A phenylalanine sits between a glycine and a lysine, in a short loop beside a patch of helical isoleucines and leucine. That is our site on RecU, the Holliday junction resolvase from Phytoplasma, and our binder is an antibody Fv. Every structure and binding outcome here is predicted, and none is measured.

Here is the target: MKYPTIKKNKSQKNNNKSNLGMSLEKDINITNKFYLDNQIAFIYKNPIPIQIVKVSYPSRNKAKITEAYFRKEALPDYHGLYKGKYITFDVKETNCKTSYPFSNIPIHQIKHLQQINNNEGLAFFIVHFKINDKYFLVPINLIIEYLEKGFKSIKYKILLNNNLNISFQYNNPRINYLKIVDQLLTKLSK

And here is the starting design: VH: QVQLVQSGAEVKKPGSSVKVSCKASGGDFLWHNMHWVRQAPGQGLEWMGIIDLILDKMYYNQRFKGRVTITADESTSTAYMELSSLRSEDTAVYYCARIIPRNEDDDGEDVWGQGTLVTVSS VL: DIVMTQTPLSLSVTPGQPASISCRSSQSLLIFDGTDSLHWYLQKPGQSPQLLIYEASKRFSGVPDRFSGSGSGTDFTLKISRVEAEDVGVYYCMQRLDHPGTFGQGTKLEIK

Predicted starting complex, target first:
Amino acid sequence: MKYPTIKKNKSQKNNNKSNLGMSLEKDINITNKFYLDNQIAFIYKNPIPIQIVKVSYPSRNKAKITEAYFRKEALPDYHGLYKGKYITFDVKETNCKTSYPFSNIPIHQIKHLQQINNNEGLAFFIVHFKINDKYFLVPINLIIEYLEKGFKSIKYKILLNNNLNISFQYNNPRINYLKIVDQLLTKLSK
Amino acid sequence: QVQLVQSGAEVKKPGSSVKVSCKASGGDFLWHNMHWVRQAPGQGLEWMGIIDLILDKMYYNQRFKGRVTITADESTSTAYMELSSLRSEDTAVYYCARIIPRNEDDDGEDVWGQGTLVTVSS
Amino acid sequence: DIVMTQTPLSLSVTPGQPASISCRSSQSLLIFDGTDSLHWYLQKPGQSPQLLIYEASKRFSGVPDRFSGSGSGTDFTLKISRVEAEDVGVYYCMQRLDHPGTFGQGTKLEIK
């Protein structure tokens, strides 16, 4: 059984001074802790996939990874359980203002989330439009539907018109994405 | 920057098959659907089919259903169109094309191969 | 199949004069976001088709501004404000609303 989110901030310290991805990740982690502490949902960050090559033992019971490689087999950023439903999602940020191009998403992430969704999980992306400062929950089935219809992007206004906007607040929950999940679950139950 | 380079001209006998290749250079191979269009001598353009490389789905013009097979090889960035049971009226120039996606606000890609002449004669 | 009908099928124009080509579809090409799934192509002699106008009215990159498209639903027009010698070729409208994609019959443009 996997335990709560493994912290990798030290080894994966963001050398990108923007901290944009880390800012969204931090807010999601705070949100997920609130959900966990109140037993609302059990959502965890997946560990960064690495293959360890060298370990040193500076002291008893302390191990230091001195050499590792990133592995190709990446899980989604987050996974867990909410109302009996398996939840999994990745987080994305964009500087786009009017549309989100699907090519910003690695194809293996699209295919993996589609597989989860086809097996009765709830799979999605949380997308932060940085310039508009708006957050959206984008279900994987919406992306697939658009791809089937010949689109390679989705417009910002379409996301607004579908009520997929996630409210942000400085108190908890910071990014209340489960409110949108509830809407999706209600739709599935009839 | 984006180019589609097709295989060379072919002469085929009735009843045989032809497989035309289309190699893409530049751009993201999987993110651009590949269309196939033909043009008989002195005639207009006729859409044959499409492969959606993200969804791994093919759609064919019903006029060719059963005779057209569209495939792709991601590792070589190459799409293929195979036309079976050739007839003399299949003599045409065959094009591969990346046709601009729906609702592209930026300049999307619209690129055609040079064409492959297929001549069917006894 | 959506039928695309072009008129005229042939057009002879004095250089510097305007030209207009009509395209009519058997059903509306309008999609849910208010755009039309209609493209205009030029096939110059001995060349592959090249895109001029997409989604009825959007000019493709590198296309001179003397080319313009208009119309919506079922009726579409390509206009060339001042025809030049390099504009010679066959013009096709194409719909991509539904599979199979379909082309008009073509309009051959010649210089007088």

Numbering runs sequentially along each chain. Binder residues carry VH or VL, and all others are the target's. At the outset, VH Leu30, VH Trp31 and VH Ile54 gather around Ile107, VH Lys57 pairs with Glu148, and CDR-H3 and CDR-L1 meet the loop around Phe151. This is our baseline, the best design so far.

We begin with VH P101W and N103T, and we would expect this mutant to bind far more weakly. VH Pro101 rests on Lys152, while VH Asn103 grazes Ser153. The mutant has no reliable placement on the target. Tryptophan may be too bulky here, but we cannot separate the two swaps.

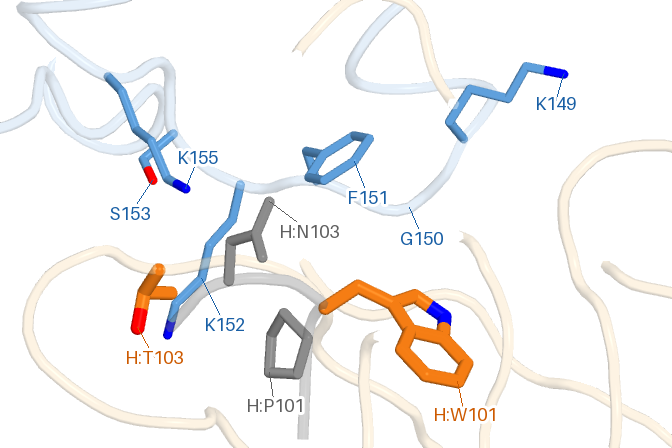
VH P101W and N103T near Lys152 and Ser153, with old side chains gray, new ones orange and target residues blue. In every panel, a dashed line is a polar contact in that particular model; the description keeps to bonds found in a majority of the models.

With VH W31Y and P101Q, the interaction is predicted to be strongly disfavoured. VH Trp31 spans Phe102, Ser103, Ile107, Ile110 and Lys152. Tyrosine offers a smaller ring, and glutamine removes proline's restraint beside Lys152. Either could explain why no convincing complex emerges.

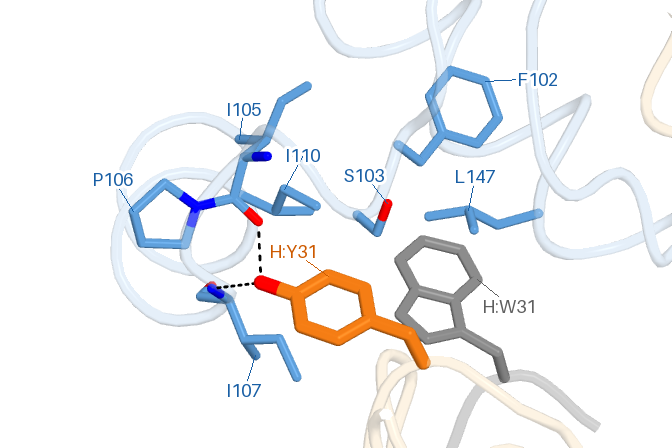
VH W31Y beside Phe102, Ser103, Ile107 and Ile110.

Now take VH N33W and I54Y with VL F32V. Modelled binding goes down sharply. In the baseline, VH Asn33 hydrogen-bonds to Lys152, VH Ile54 leans on Ile107, and VL Phe32 meets Tyr146 and Phe151. Two new aromatic side chains may crowd the site, though the mutant's position is too uncertain to tell.

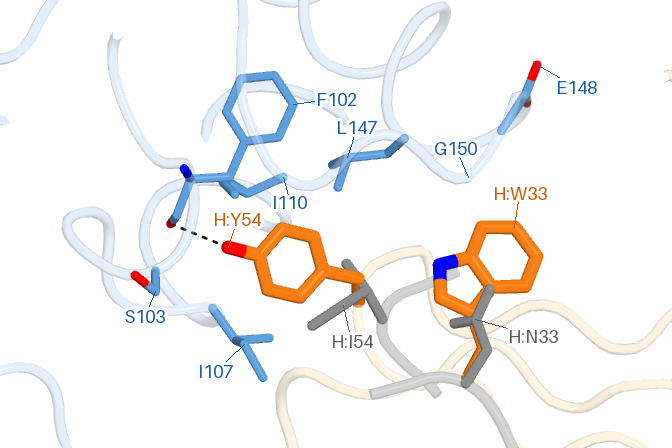
VH I54Y and N33W near Ile107, Leu147 and Glu148.

VH P101W, R102Q and N103F appear to compromise predicted binding severely. VH Arg102 lies along Lys149, Gly150 and Phe151, bonding to the Lys149 backbone through its side chain and to the Gly150 backbone through its own. Shortening it between two bulky neighbours plausibly spoils that fit, and no dependable arrangement replaces it.

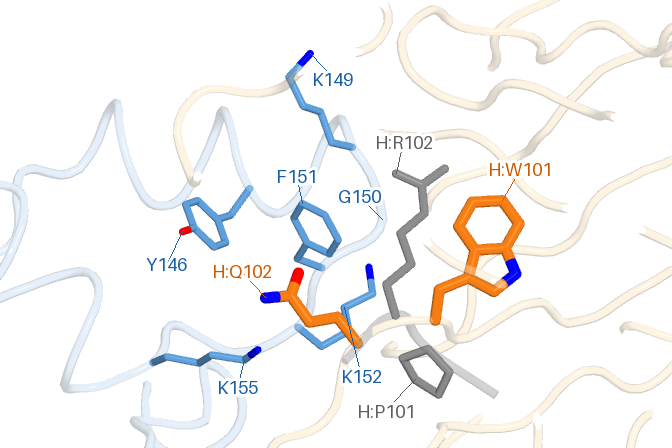
VH R102Q and P101W along Lys149 to Lys152.

VH W31R with VL F32P may make the binder more potent, as it comes out ahead in the prediction. Where tryptophan packed broadly, VH Arg31 hydrogen-bonds to the backbones of Phe102 and Ile105 while still lying against Ser103 and Ile107. VL Pro32 gives up the contacts with Tyr146 and Phe151, and VH Ile54 gains Leu147. Arginine is a good donor to backbone carbonyls, which may explain the gain, but neither swap is tested alone. We carry both into the new baseline.

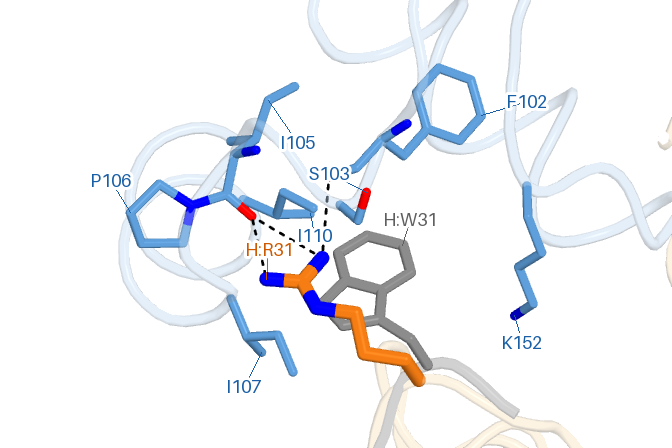
VH W31R beside Phe102, Ser103, Ile105 and Ile107.

Next come VH R31K and L55F with VL R96N, and we would expect much weaker binding. Lysine keeps the charge but lacks the branched head that bonds to Phe102 and Ile105. Phenylalanine must fit where VH Leu55 nestles against Ile144, Leu147 and Glu148, while VL Arg96 only brushes Gly150. Without a trustworthy complex, the cause stays open.

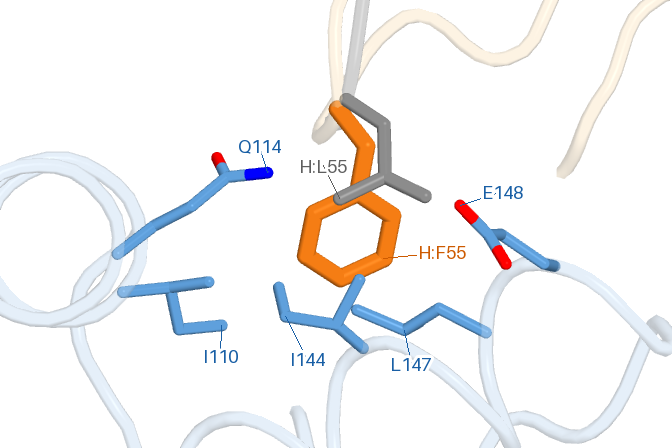
VH L55F, laid onto the earlier design's pose, near Ile144, Leu147 and Glu148.

Under VH N33Y, I54D and R102Y, the computed interaction is heavily disfavoured. VH Asn33 has no lasting contact in this baseline, but VH Ile54 touches Ile107, Ile110 and Leu147, and VH Arg102 holds the loop. The mutant finds no clear placement. A carboxylate among those hydrocarbons is one likely cost.

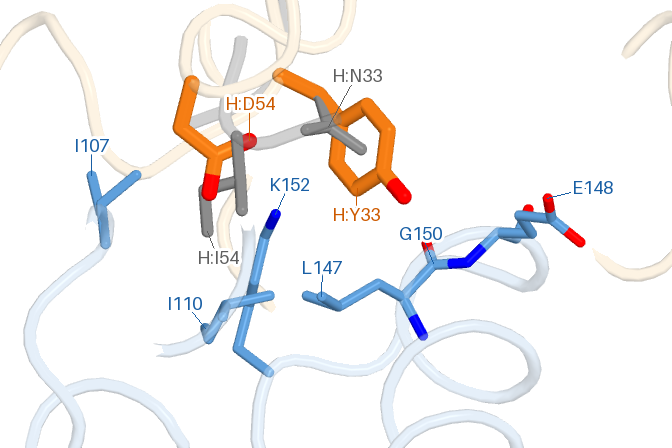
VH I54D and N33Y, laid onto the earlier design's pose, near Ile107, Ile110 and Lys152.

What happens with VH N33P and R102Y? Predicted binding goes down. VH Pro33 stays off the target, and VH Tyr102 keeps none of arginine's hold on Lys149 through Phe151. VH Ile100 replaces VH Pro101 against Lys152, while VH Leu53 and VH Asp56 pick up Lys111. The interface seems to shift, without recovering what it loses at the loop.

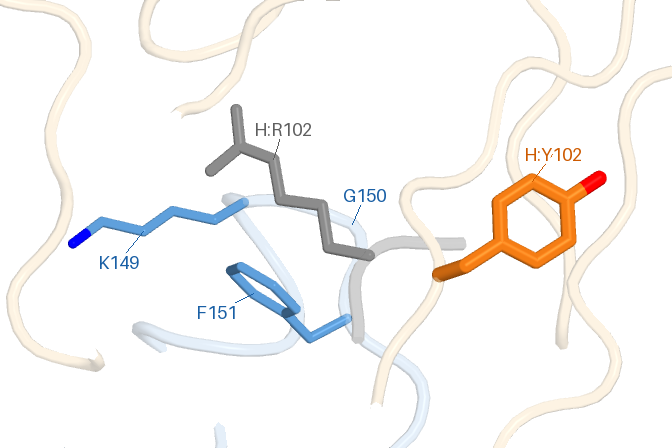
VH R102Y with Lys149, Gly150 and Phe151.

VH N103M with VL D33E appears about neutral in the prediction. Methionine rests on Phe151 just as asparagine does. VL Glu33 trades aspartate's salt bridge to Lys155 for a hydrogen bond to Tyr146 and contact with Phe151. It looks like an even exchange, and we keep neither swap.

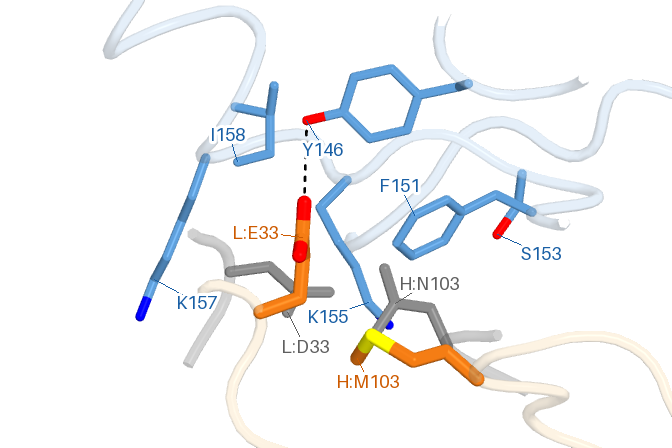
VL D33E and VH N103M near Tyr146, Phe151 and Lys155.

VH N33D, I54E and D105Y are predicted to make the binder less potent. VH Glu54 keeps Ile107 and forms a salt bridge with Lys152, but loses Ile110, Leu147 and a backbone bond to Lys111. VH Asp33 skims Lys152, and VH Tyr105 newly reaches the target's Cys96 and Pro101. Further contacts appear at Glu148 and Lys152. So added contacts need not mean a better design, perhaps because the lost hydrophobic packing matters more.

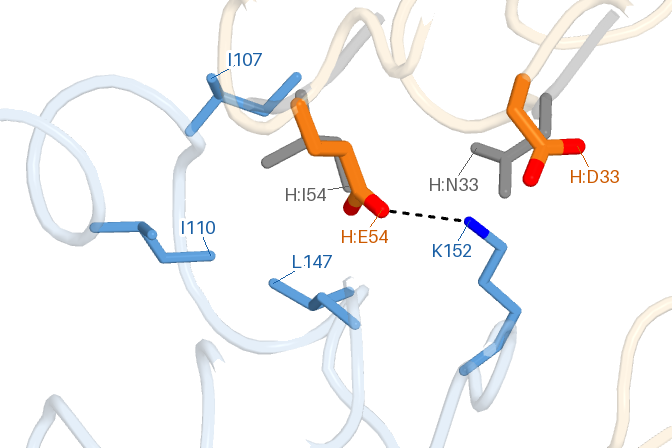
VH I54E and N33D with Ile107, Ile110, Leu147 and Lys152.

Consider VH R31L and N103S, which we would expect to bind far less tightly. Leucine's side chain cannot donate arginine's hydrogen bonds to Phe102 and Ile105, and serine offers Phe151 less surface than asparagine. Both are plausible costs, though we have no reliable structure to check.

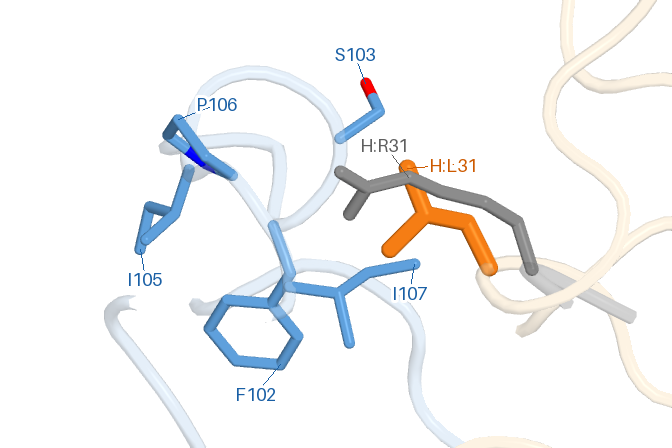
VH R31L beside Phe102, Ile105 and Ile107.

With VH L30Y, I54N and L55V, the modelled interaction is greatly disfavoured. The three original side chains together cover Ile107, Ile110, Ile144 and Leu147. Now one is larger, one polar and one shorter. That probably disrupts the hydrophobic cover, and no definite binding mode remains.

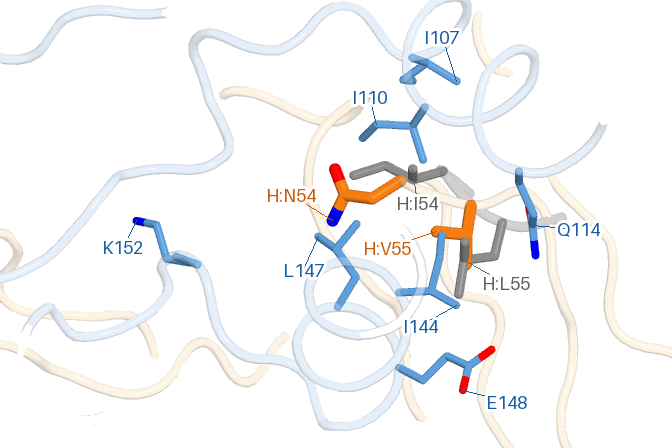
VH L55V and I54N near Ile107, Ile110, Ile144 and Leu147.

Bring in VH D52Y, R102E and N103K, and computed binding falls steeply. VH Asp52 sits at the fringe of Leu147 and Glu148, where tyrosine may lack room. Glutamate cannot reproduce the bond from VH Arg102 to the Lys149 backbone, and VH Lys103 brings positive charge toward a lysine-rich stretch. The mutant cannot be placed with any assurance.

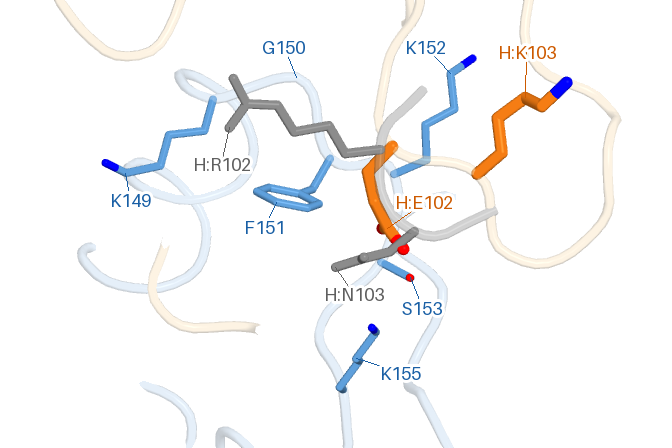
VH R102E and N103K near Lys149, Phe151 and Lys152.

VH R102Q and N103E with VL R96T appear to undermine predicted binding badly. The original residues all meet the stretch from Lys149 to Phe151, VL Arg96 only lightly. You might think a more negative surface would suit those lysines, yet no credible complex forms. Local fit may count for more than net charge.

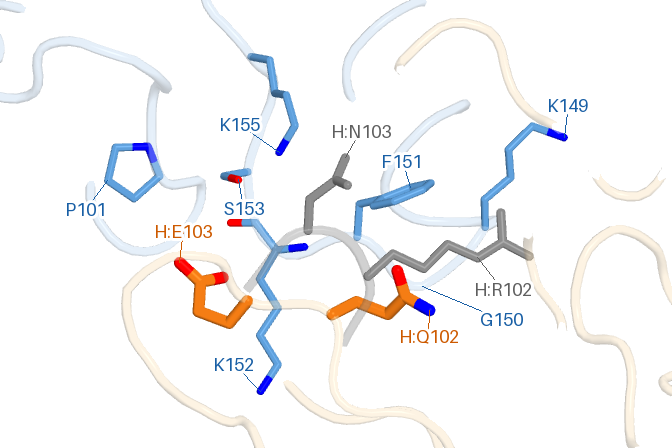
VH R102Q and N103E along Lys149 to Ser153.

VH N33D, P101S and R102Y are predicted to make the binder more potent. VH Tyr102 loses arginine's side-chain bond but lies along Lys149, Gly150 and Phe151, pairing its backbone with Lys152 as well as Gly150. VH Ser101 keeps proline's contact with Lys152, and VH Asp33 has no regular partner. Meanwhile VH Tyr59 bonds to Glu148, the VH Asn103 backbone bonds to Ser153, and VH Glu104 meets Lys152. Remember that the same tyrosine loses the loop when it comes with VH N33P. Perhaps serine lets CDR-H3 settle, or perhaps VH Pro33 was the obstacle. All three swaps join the baseline.

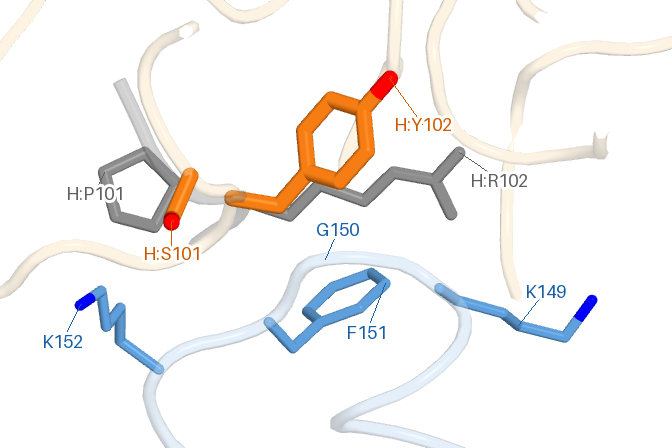
VH R102Y and P101S with Lys149, Gly150, Phe151 and Lys152.

Our best design therefore carries VH W31R, N33D, P101S and R102Y with VL F32P. It is predicted to bind far better than the start, with a confidently modelled interface.

Here is its sequence: VH: QVQLVQSGAEVKKPGSSVKVSCKASGGDFLRHDMHWVRQAPGQGLEWMGIIDLILDKMYYNQRFKGRVTITADESTSTAYMELSSLRSEDTAVYYCARIISYNEDDDGEDVWGQGTLVTVSS VL: DIVMTQTPLSLSVTPGQPASISCRSSQSLLIPDGTDSLHWYLQKPGQSPQLLIYEASKRFSGVPDRFSGSGSGTDFTLKISRVEAEDVGVYYCMQRLDHPGTFGQGTKLEIK

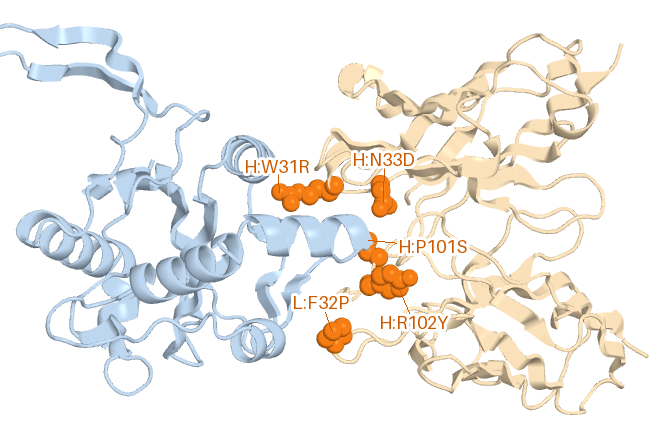
The final complex, with the target pale blue, the binder pale orange and side chains that differ from the start as orange spheres.

So what does this target want? Every swap comes with others, so these are inferences. On the helical patch, the predictions favour aliphatic side chains at VH 30, 54 and 55, with arginine at VH 31 to reach the backbones of Phe102 and Ile105. Along the Phe151 loop, they favour a CDR-H3 that pairs backbone to backbone, best seen with VH Ser101 and VH Tyr102. Around the edge, VH Lys57 and VH Tyr59 hold Glu148, VL Asp98 meets Lys149, and VL Ile31 and VL Leu97 cover Phe151.

The predictions disfavour combinations that put acidic or polar residues at VH 54, lysine, leucine or tyrosine at VH 31, tryptophan at VH 101, or glutamine or glutamate at VH 102. Above all, they favour keeping the hydrophobic patch covered while giving the exposed backbone its hydrogen bonds.